The target is a type II toxin-antitoxin system RelE/ParE family toxin from Eubacteriales.

Target sequence: MKLRYTPEARADVREMLEYIRETLKNPLAANRIAARLLESCSRLKDQPLMGATLAEKVGRETDLRYLISGKHIVFYRVEDDAVSVIRILDGRTNYMRVLFHEQN

Starting nanobody, numbered sequentially along the chain: QVQLVESGGGLVQPGGSLRLSCAASGFIFRYSIHNWYRQVPGQGLEWVTSIIGPFLKSYADSVKGRFTVSRDNPKSTVSLQMNSLKPEDTGVYYCMAIGFRDGFIPHWGQGTQVTVSS

Predicted complex (target, then binder):
């Protein structure tokens, strides 16, 4: 299957890398974290169902699946001819608010 | 065994363009970290750009908007398109790669000379 990243998912990875580089002042570790995360996403081409269903985790109606990579959660959808990575969010935050566009 | 071979350097006038190539072998190319560094006369080694995976790119402030890094997975190459070149860009450009599956050990090419002069 093809692997796609939404513009939002691409921005999520950029922001993560920039944050880690600037905040932790360890560019080698930042690069390794980014590379490990993107390698995990690449496996979805061959194993699109390897992540868990988000609906079971949160008790809501959604077609999203998720993968955990370190402290980050990769949210993705299996489509007819591709796997689409929708968002990549810090698992320690209120990612439900971001995913479902909920406000306070 | 990891091998990196740079090419595409040369002499160009200010405002001109060059395209550098880095041919890589000996590890899983798609998911490695590729970098360009340059040795500018009278200065230390300077980071220029990085590409990680299929789309994640970053650039030094001095080259943003003028340089573009890209990767061609079928050819196992990383390229650096350098536009609007300035005399300050003169130096030896090195490709450096870090393979995900070899413990993130850096591998360096031998360098290619870029000279920007009238």
């Amino acid at each position: 299957m093809k692997l796609r990243y939404t513009p939002e998912a691409r921005a999520d990875v950029r922001e993560m890398l920039e944050y880690i580089r600037e905040t932790l002042k360890n560019p080698l570790a930042a690069n390794r974290i980014a590379a490990r995360l993107l390698e995990s996403c690449s496996r979805l081409k061959d194993q699109p169902l390897m992540g868990a269903t988000l609906a079971e985790k949160v008790g809501r109606e959604t077609d999203l699946r998720y993968l955990i990579s370190g402290k980050h959660i990769v949210f993705y959808r299996v489509e007819d001819d591709a796997v689409s990575v929708i968002r990549i969010l810090d698992g320690r935050t209120n990612y439900m608010r971001v995913l479902f566009h909920e406000q306070n | 065994q990891v091998q990196l071979v740079e090419s595409g350097g040369g002499l160009v006038q200010p405002g001109g363009s060059l395209r550098l190539s880095c041919a890589a072998s000996g590890f899983i190319f798609r998911y490695s970290i590729h970098n360009w560094y340059r040795q500018v006369p009278g200065q230390g080694l300077e980071w220029v750009t990085s590409i990680i995976g299929p789309f994640l790119k970053s650039y030094a402030d001095s080259v943003k908007g003028r340089f573009t890094v890209s990767r061609d997975n079928p050819k196992s190459t990383v390229s650096l398109q350098m536009n609007s070149l300035k005399p300050e860009d003169t130096g030896v450009y090195y490709c450096m790669a870090i393979g995900f599956r070899d413990g993130f050990i850096p591998h360096w090419g031998q360098g290619t000379q870029v000279t920007v002069s009238s």

All structures and binding effects described here were computed, not measured.

## Step 1: Y31Q + I52G + P54I

In the binder's CDR1, Y31 touched target S42 and hydrogen-bonded to K45. In CDR2, I52 lay against target N31, A34 and A35, and P54 grazed target Y5. With Y31Q + I52G + P54I, the complex was predicted to form less readily, so the starting design remained the reference. No reliable binding pose emerged, though glycine plausibly gave up the packing that isoleucine supplied.

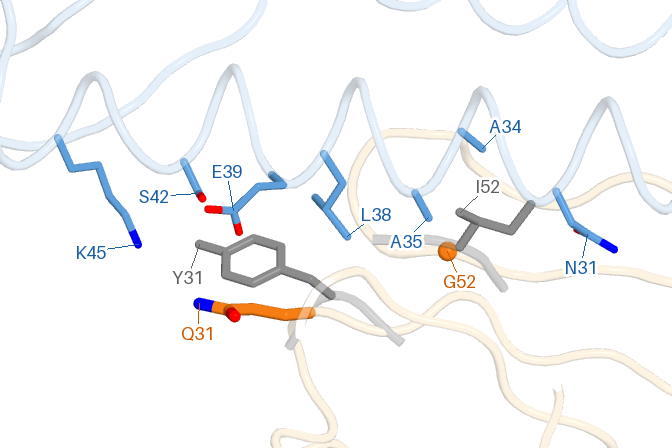
I52G and Y31Q near target N31, A35, S42 and K45, with old side chains gray, new ones orange and target residues blue. Throughout, dashed lines are the polar contacts of just the one model drawn; the text follows the consensus of the predictions, so the two can differ.

## Step 2: P54Y + P106Y

Binder P54 only brushed target Y5, and P106 in CDR3 had no lasting contact. Predicted affinity for P54Y + P106Y was compromised, and the pair was dropped. The variant could not be placed with confidence. Added bulk or lost proline rigidity may have been responsible.

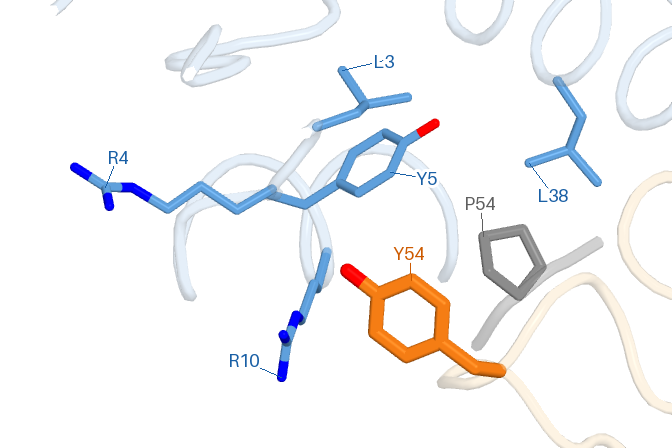
P54Y near target Y5, R10 and L38.

## Step 3: I33F + I98M

I33 in CDR1 rested on target N31 and A35, while I98 in CDR3 scarcely reached target L28. Against the reference, I33F + I98M was predicted to bind more strongly, and both were carried forward. F33 kept the old contacts, and both new side chains met target L28. Better burial of that leucine probably helped, though neither substitution was tested alone.

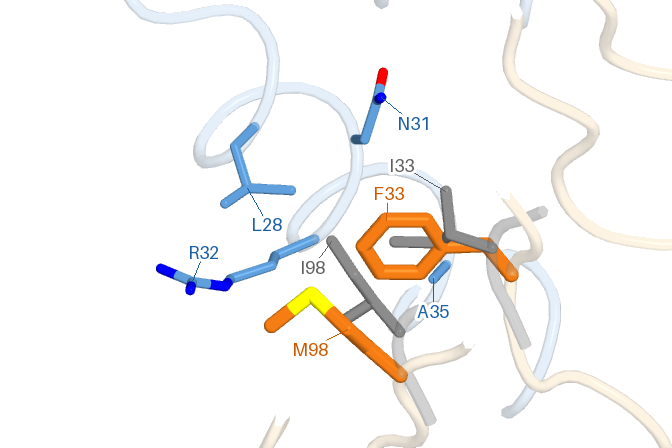
I33F and I98M beside target L28, N31, R32 and A35.

## Step 4: F33Y + S50K + S58R

Binder F33 covered target L28, N31 and A35, while CDR2's S50 and S58 hydrogen-bonded to target N31 and R21, respectively. Once F33Y + S50K + S58R was made, the binder was expected to grip far more loosely than the reference, which stood. The pose was uncertain, but two new positive charges near target R21 could have been repelled.

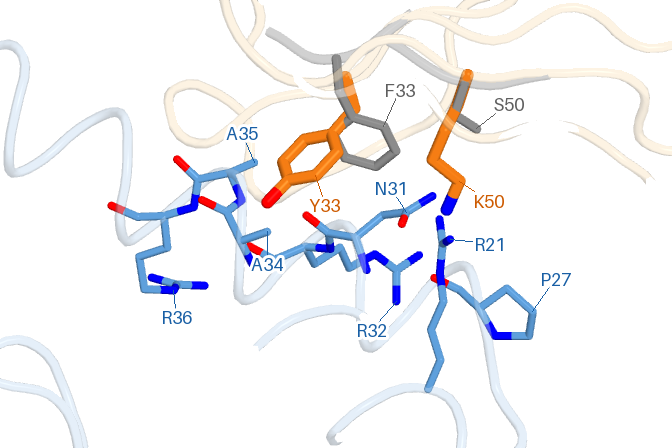
F33Y and S50K, overlaid on the earlier design's pose, near target R21, N31 and A35.

## Step 5: Y31N + L56D + M98Y

Binder Y31 touched target S42, M98 touched target L28, and CDR2's L56 nestled among target V13, R14, L17 and L38. What Y31N + L56D + M98Y produced was weaker predicted binding, and it was set aside. No dependable structure resulted, although burying aspartate in a largely nonpolar patch would likely be costly.

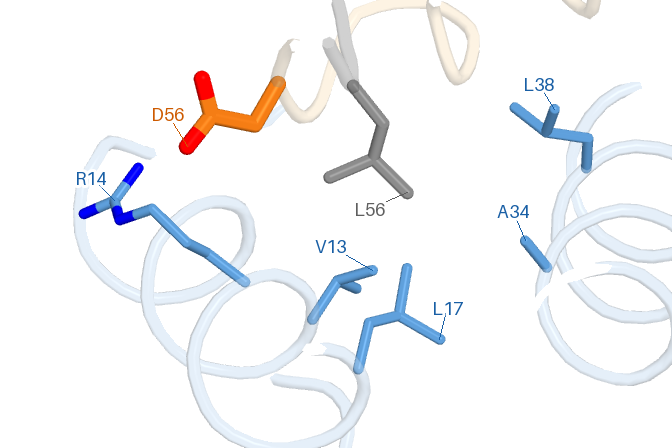
L56D among target V13, R14, L17 and L38.

## Step 6: G53P + S58D + Y59D

Within CDR2, G53 skimmed target L38, S58 hydrogen-bonded to target R21, and Y59 had no consistent partner. After G53P + S58D + Y59D, the complex was predicted to form more readily, and this became the reference.

D58 formed a salt bridge with target R21 and leaned on L17, while positions 53 and 59 gained no contacts. Binder P54, M96 and M98 gained packing against target Y5, L28 and R32, respectively, and I52 lost target A34. Charge pairing and a stiffer loop were both plausible contributors.

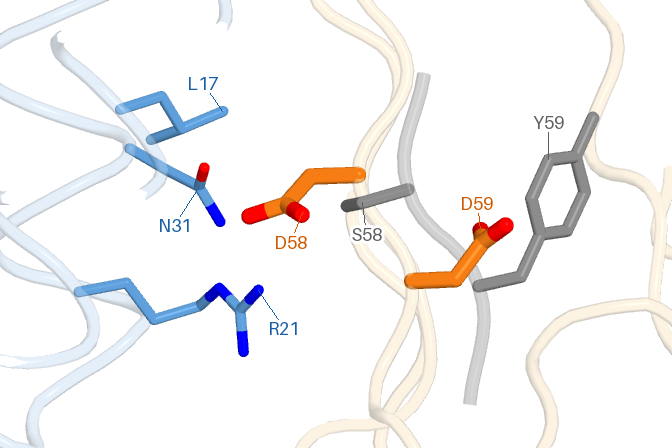
S58D and Y59D near target L17, R21 and N31.

## Step 7: L56I + R101P + P106Y

Binder L56 contacted target V13, R14, L17 and L38. In CDR3, R101 grazed target E39 and P106 made no stable contact. Predicted affinity for L56I + R101P + P106Y was severely compromised, and the reference stayed.

I56 kept only target V13 and L17, and P101 had no steady partner. Y106 met target L28 and R32 and hydrogen-bonded to the L28 backbone. The pose shifted: binder N35 gained a hydrogen bond to target N31, but F33 lost target N31 and R32, and I52 lost target A35. The new contacts apparently could not replace the old.

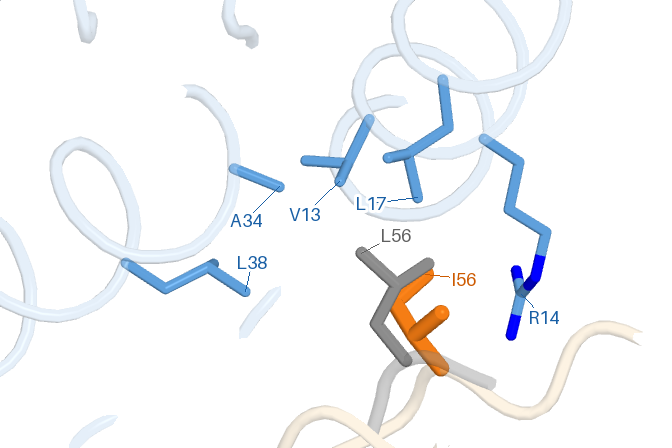
L56I beside target V13, R14, L17 and L38.

## Step 8: L56I + R101P

This pair left binder P106 alone, changing only L56 in its nonpolar patch and R101 beside target E39. Compared with the reference, modelled binding was far weaker, and neither substitution was kept. I56 again lost target R14 and L38, P101 had no lasting contact, and binder D58 slipped off target L17. P106Y was thus unnecessary for a large loss. Isoleucine's branching may have fitted poorly, or proline may have distorted CDR3.

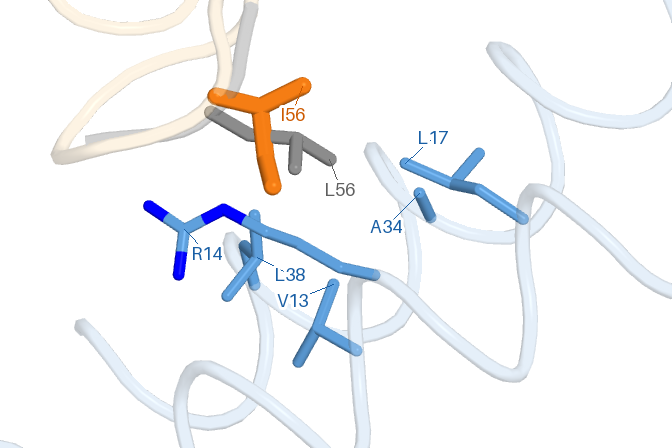
L56I with target V13, R14, L17, A34 and L38.

## Step 9: H34M + P54Y + D102G

Binder P54 now sat against target Y5 and L38, while H34 in CDR1 and D102 in CDR3 had no regular target partners. With H34M + P54Y + D102G, the expected grip was far looser, and the reference was retained. The pose was unresolved. Tyrosine may have crowded the interface, though the other substitutions could have reshaped the loops.

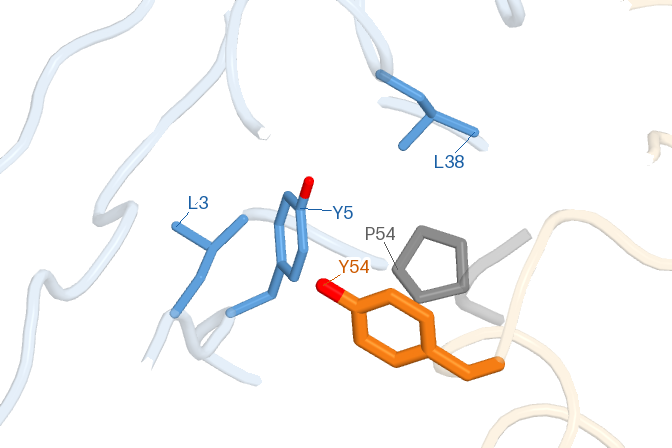
P54Y near target L3, Y5 and L38.

## Step 10: P53I + D58Q

Binder P53 lightly touched target L38, and D58 met target L17 and paired with R21. P53I + D58Q produced much weaker predicted binding and was discarded. I53 packed against target L38, while Q58 kept L17 but lost the salt bridge. Binder P54 also lost target Y5, and F55 lost target V13 and L38. Both the missing link to R21 and the disturbed CDR2 packing may have mattered.

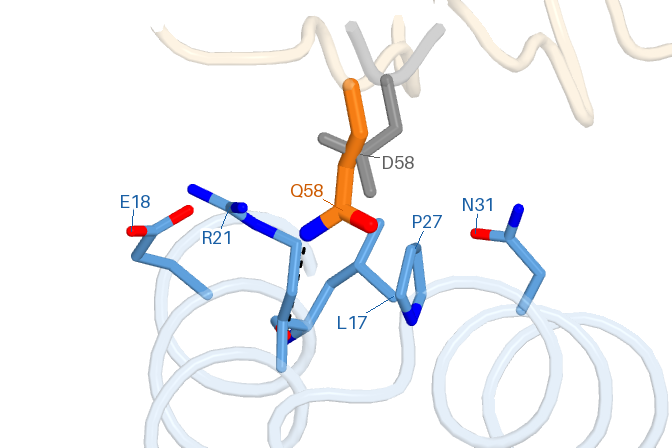
D58Q near target L17, R21 and N31.

## Step 11: I52W + P54L

Binder I52 lay on target N31 and A35, and P54 on target Y5 and L38. Following I52W + P54L, the complex was predicted to form far less readily, leaving the reference unchanged. No trustworthy pose was found. The larger side chains perhaps lacked room against the target helix.

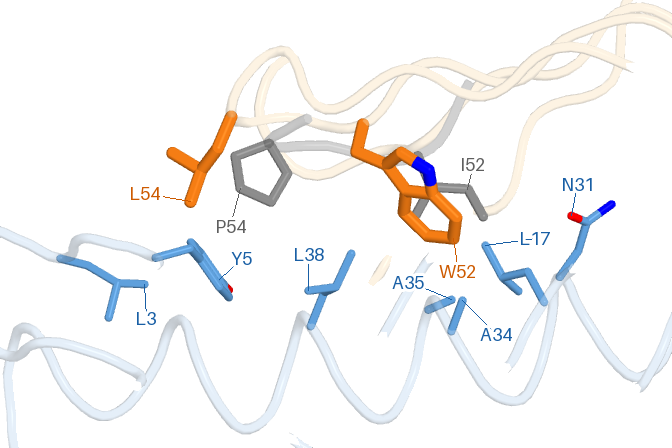
I52W and P54L near target Y5, N31, A35 and L38.

## Step 12: F55D + L56I + F104I

In CDR2, F55 contacted target Y5, R10, V13 and L38, sharing the last two with L56. In CDR3, F104 lay along target R32 and R36. Computed affinity for F55D + L56I + F104I fell sharply, and the reference held. The new contacts were uncertain, but removing two aromatic rings probably sacrificed considerable packing.

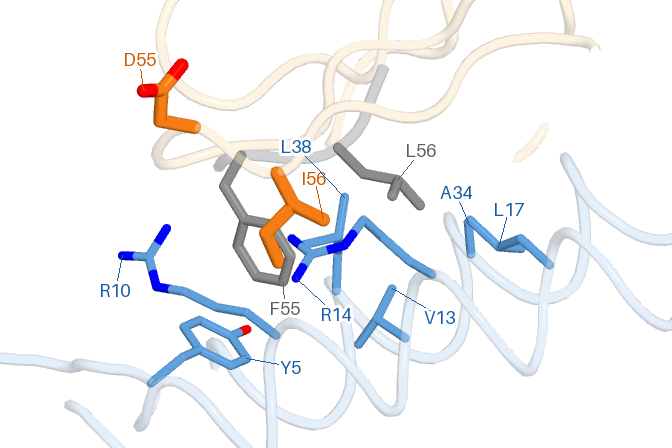
L56I and F55D near target Y5, R10, V13, L17 and L38.

## Step 13: F33W + F55H + F104Q

Binder F33 touched target N31, R32 and A35, F55 covered the patch around target V13, and F104 met target R32 and R36. Relative to the reference, F33W + F55H + F104Q was predicted to bind far more weakly and was not adopted. With no reliable pose, excess bulk at 33 and added polarity at 55 and 104 remained only possible causes.

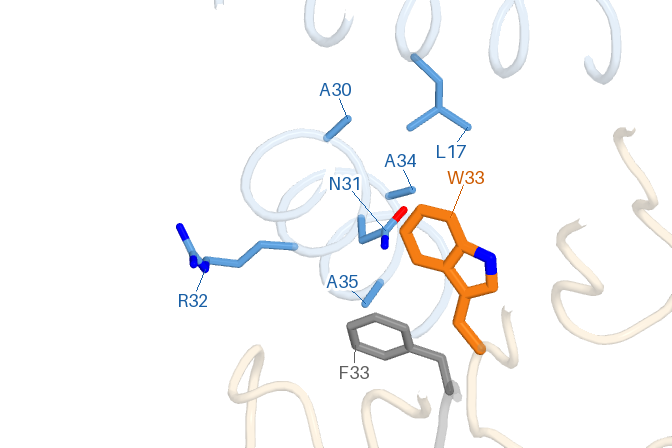
F33W near target N31, R32 and A35.

## Step 14: S50T + D58N + F100Y

Binder S50 hydrogen-bonded to target N31, D58 engaged target L17 and R21, and CDR3's F100 rested on target A35 and E39. Once S50T + D58N + F100Y was made, the binder was expected to grip more tightly, and it became the reference.

T50 kept its hydrogen bond and added packing on target N31. N58 retained target L17 and hydrogen-bonded to both R21 and N31, while Y100 kept the old contacts. Target R21 also gained a hydrogen bond to the backbone of binder D59 and a salt bridge with framework D61, although binder M96 lost target L28. This wider polar network may have outweighed the salt bridge lost at 58.

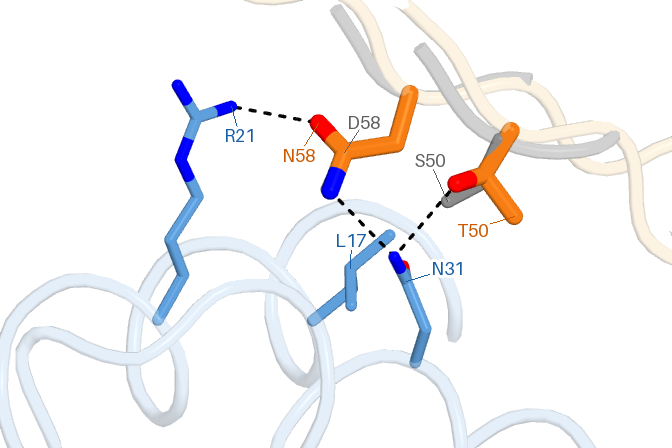
D58N and S50T beside target L17, R21 and N31.

## Step 15: T50S + P54Y + N58D

Binder T50 engaged target N31, P54 touched target Y5, and N58 contacted target L17, R21 and N31. T50S + P54Y + N58D yielded far weaker predicted binding and was rejected. No clear pose emerged. Since S50 and D58 had served in an earlier reference, suspicion fell mainly on the tyrosine.

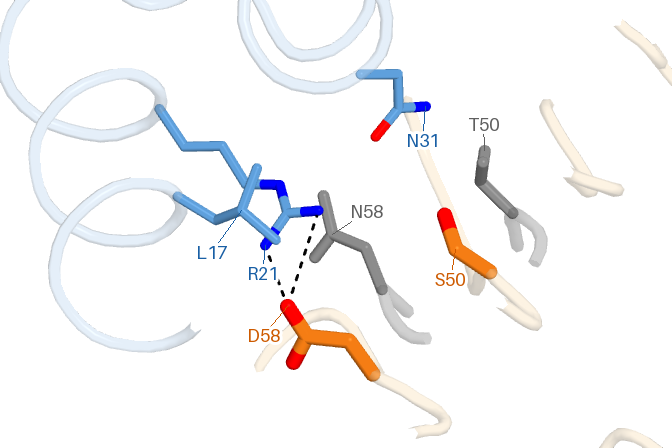
N58D and T50S near target L17, R21 and N31.

## Step 16: P54Y + N58D

Binder T50 was retained, leaving changes to P54, against target Y5, and N58, which bridged target R21 and N31. With P54Y + N58D, the complex was predicted to form far less readily, and the reference stood. The pose was again uncertain. Every variant containing P54Y had lost ground, suggesting a poor fit, though it was never tested alone.

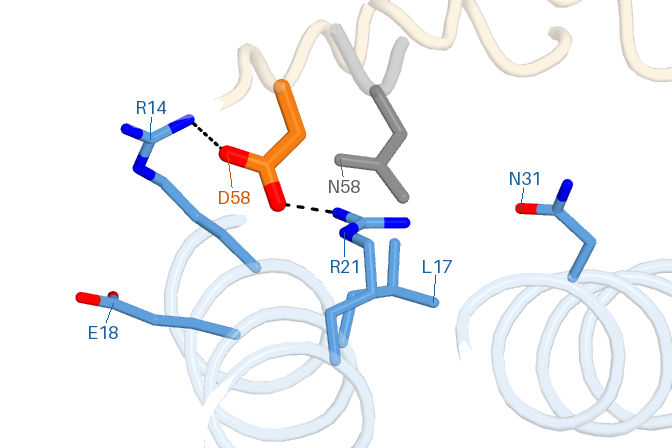
N58D near target R14, L17, R21 and N31.

## What this target wants

The best design came from step 14 and carried I33F + S50T + G53P + S58N + Y59D + I98M + F100Y. It was predicted to bind far better than the start, with a confidently modelled interface.

Final sequence: QVQLVESGGGLVQPGGSLRLSCAASGFIFRYSFHNWYRQVPGQGLEWVTTIIPPFLKNDADSVKGRFTVSRDNPKSTVSLQMNSLKPEDTGVYYCMAMGYRDGFIPHWGQGTQVTVSS

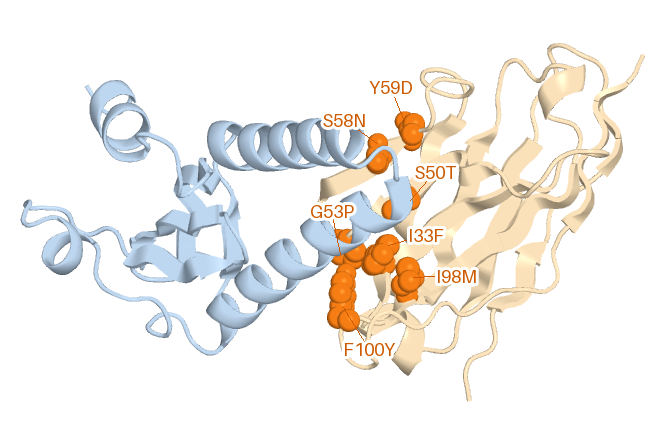
The final complex, with the target pale blue, the binder pale orange and side chains that differ from the start as orange spheres.

The predictions favored a nonpolar CDR2 surface, with binder P54, F55 and L56 covering target Y5, V13, L17 and L38, and I52 against target N31 and A35. Along the target helix from L28 to E39, they favored aromatic rings at binder positions 33, 100 and 104 and methionine at 98. Around target R21 and N31, they favored compact hydrogen-bonding side chains at binder 50 and 58, supported by acidic framework D61 and by framework W47 against target R21 and P27.

They disfavored larger side chains at binder 52 and 54, glycine at 52, positive charges at 50 and 58, polar replacements for F55, and aspartate or even isoleucine at 56. Because substitutions always came in groups, each of these preferences is an inference from combined changes.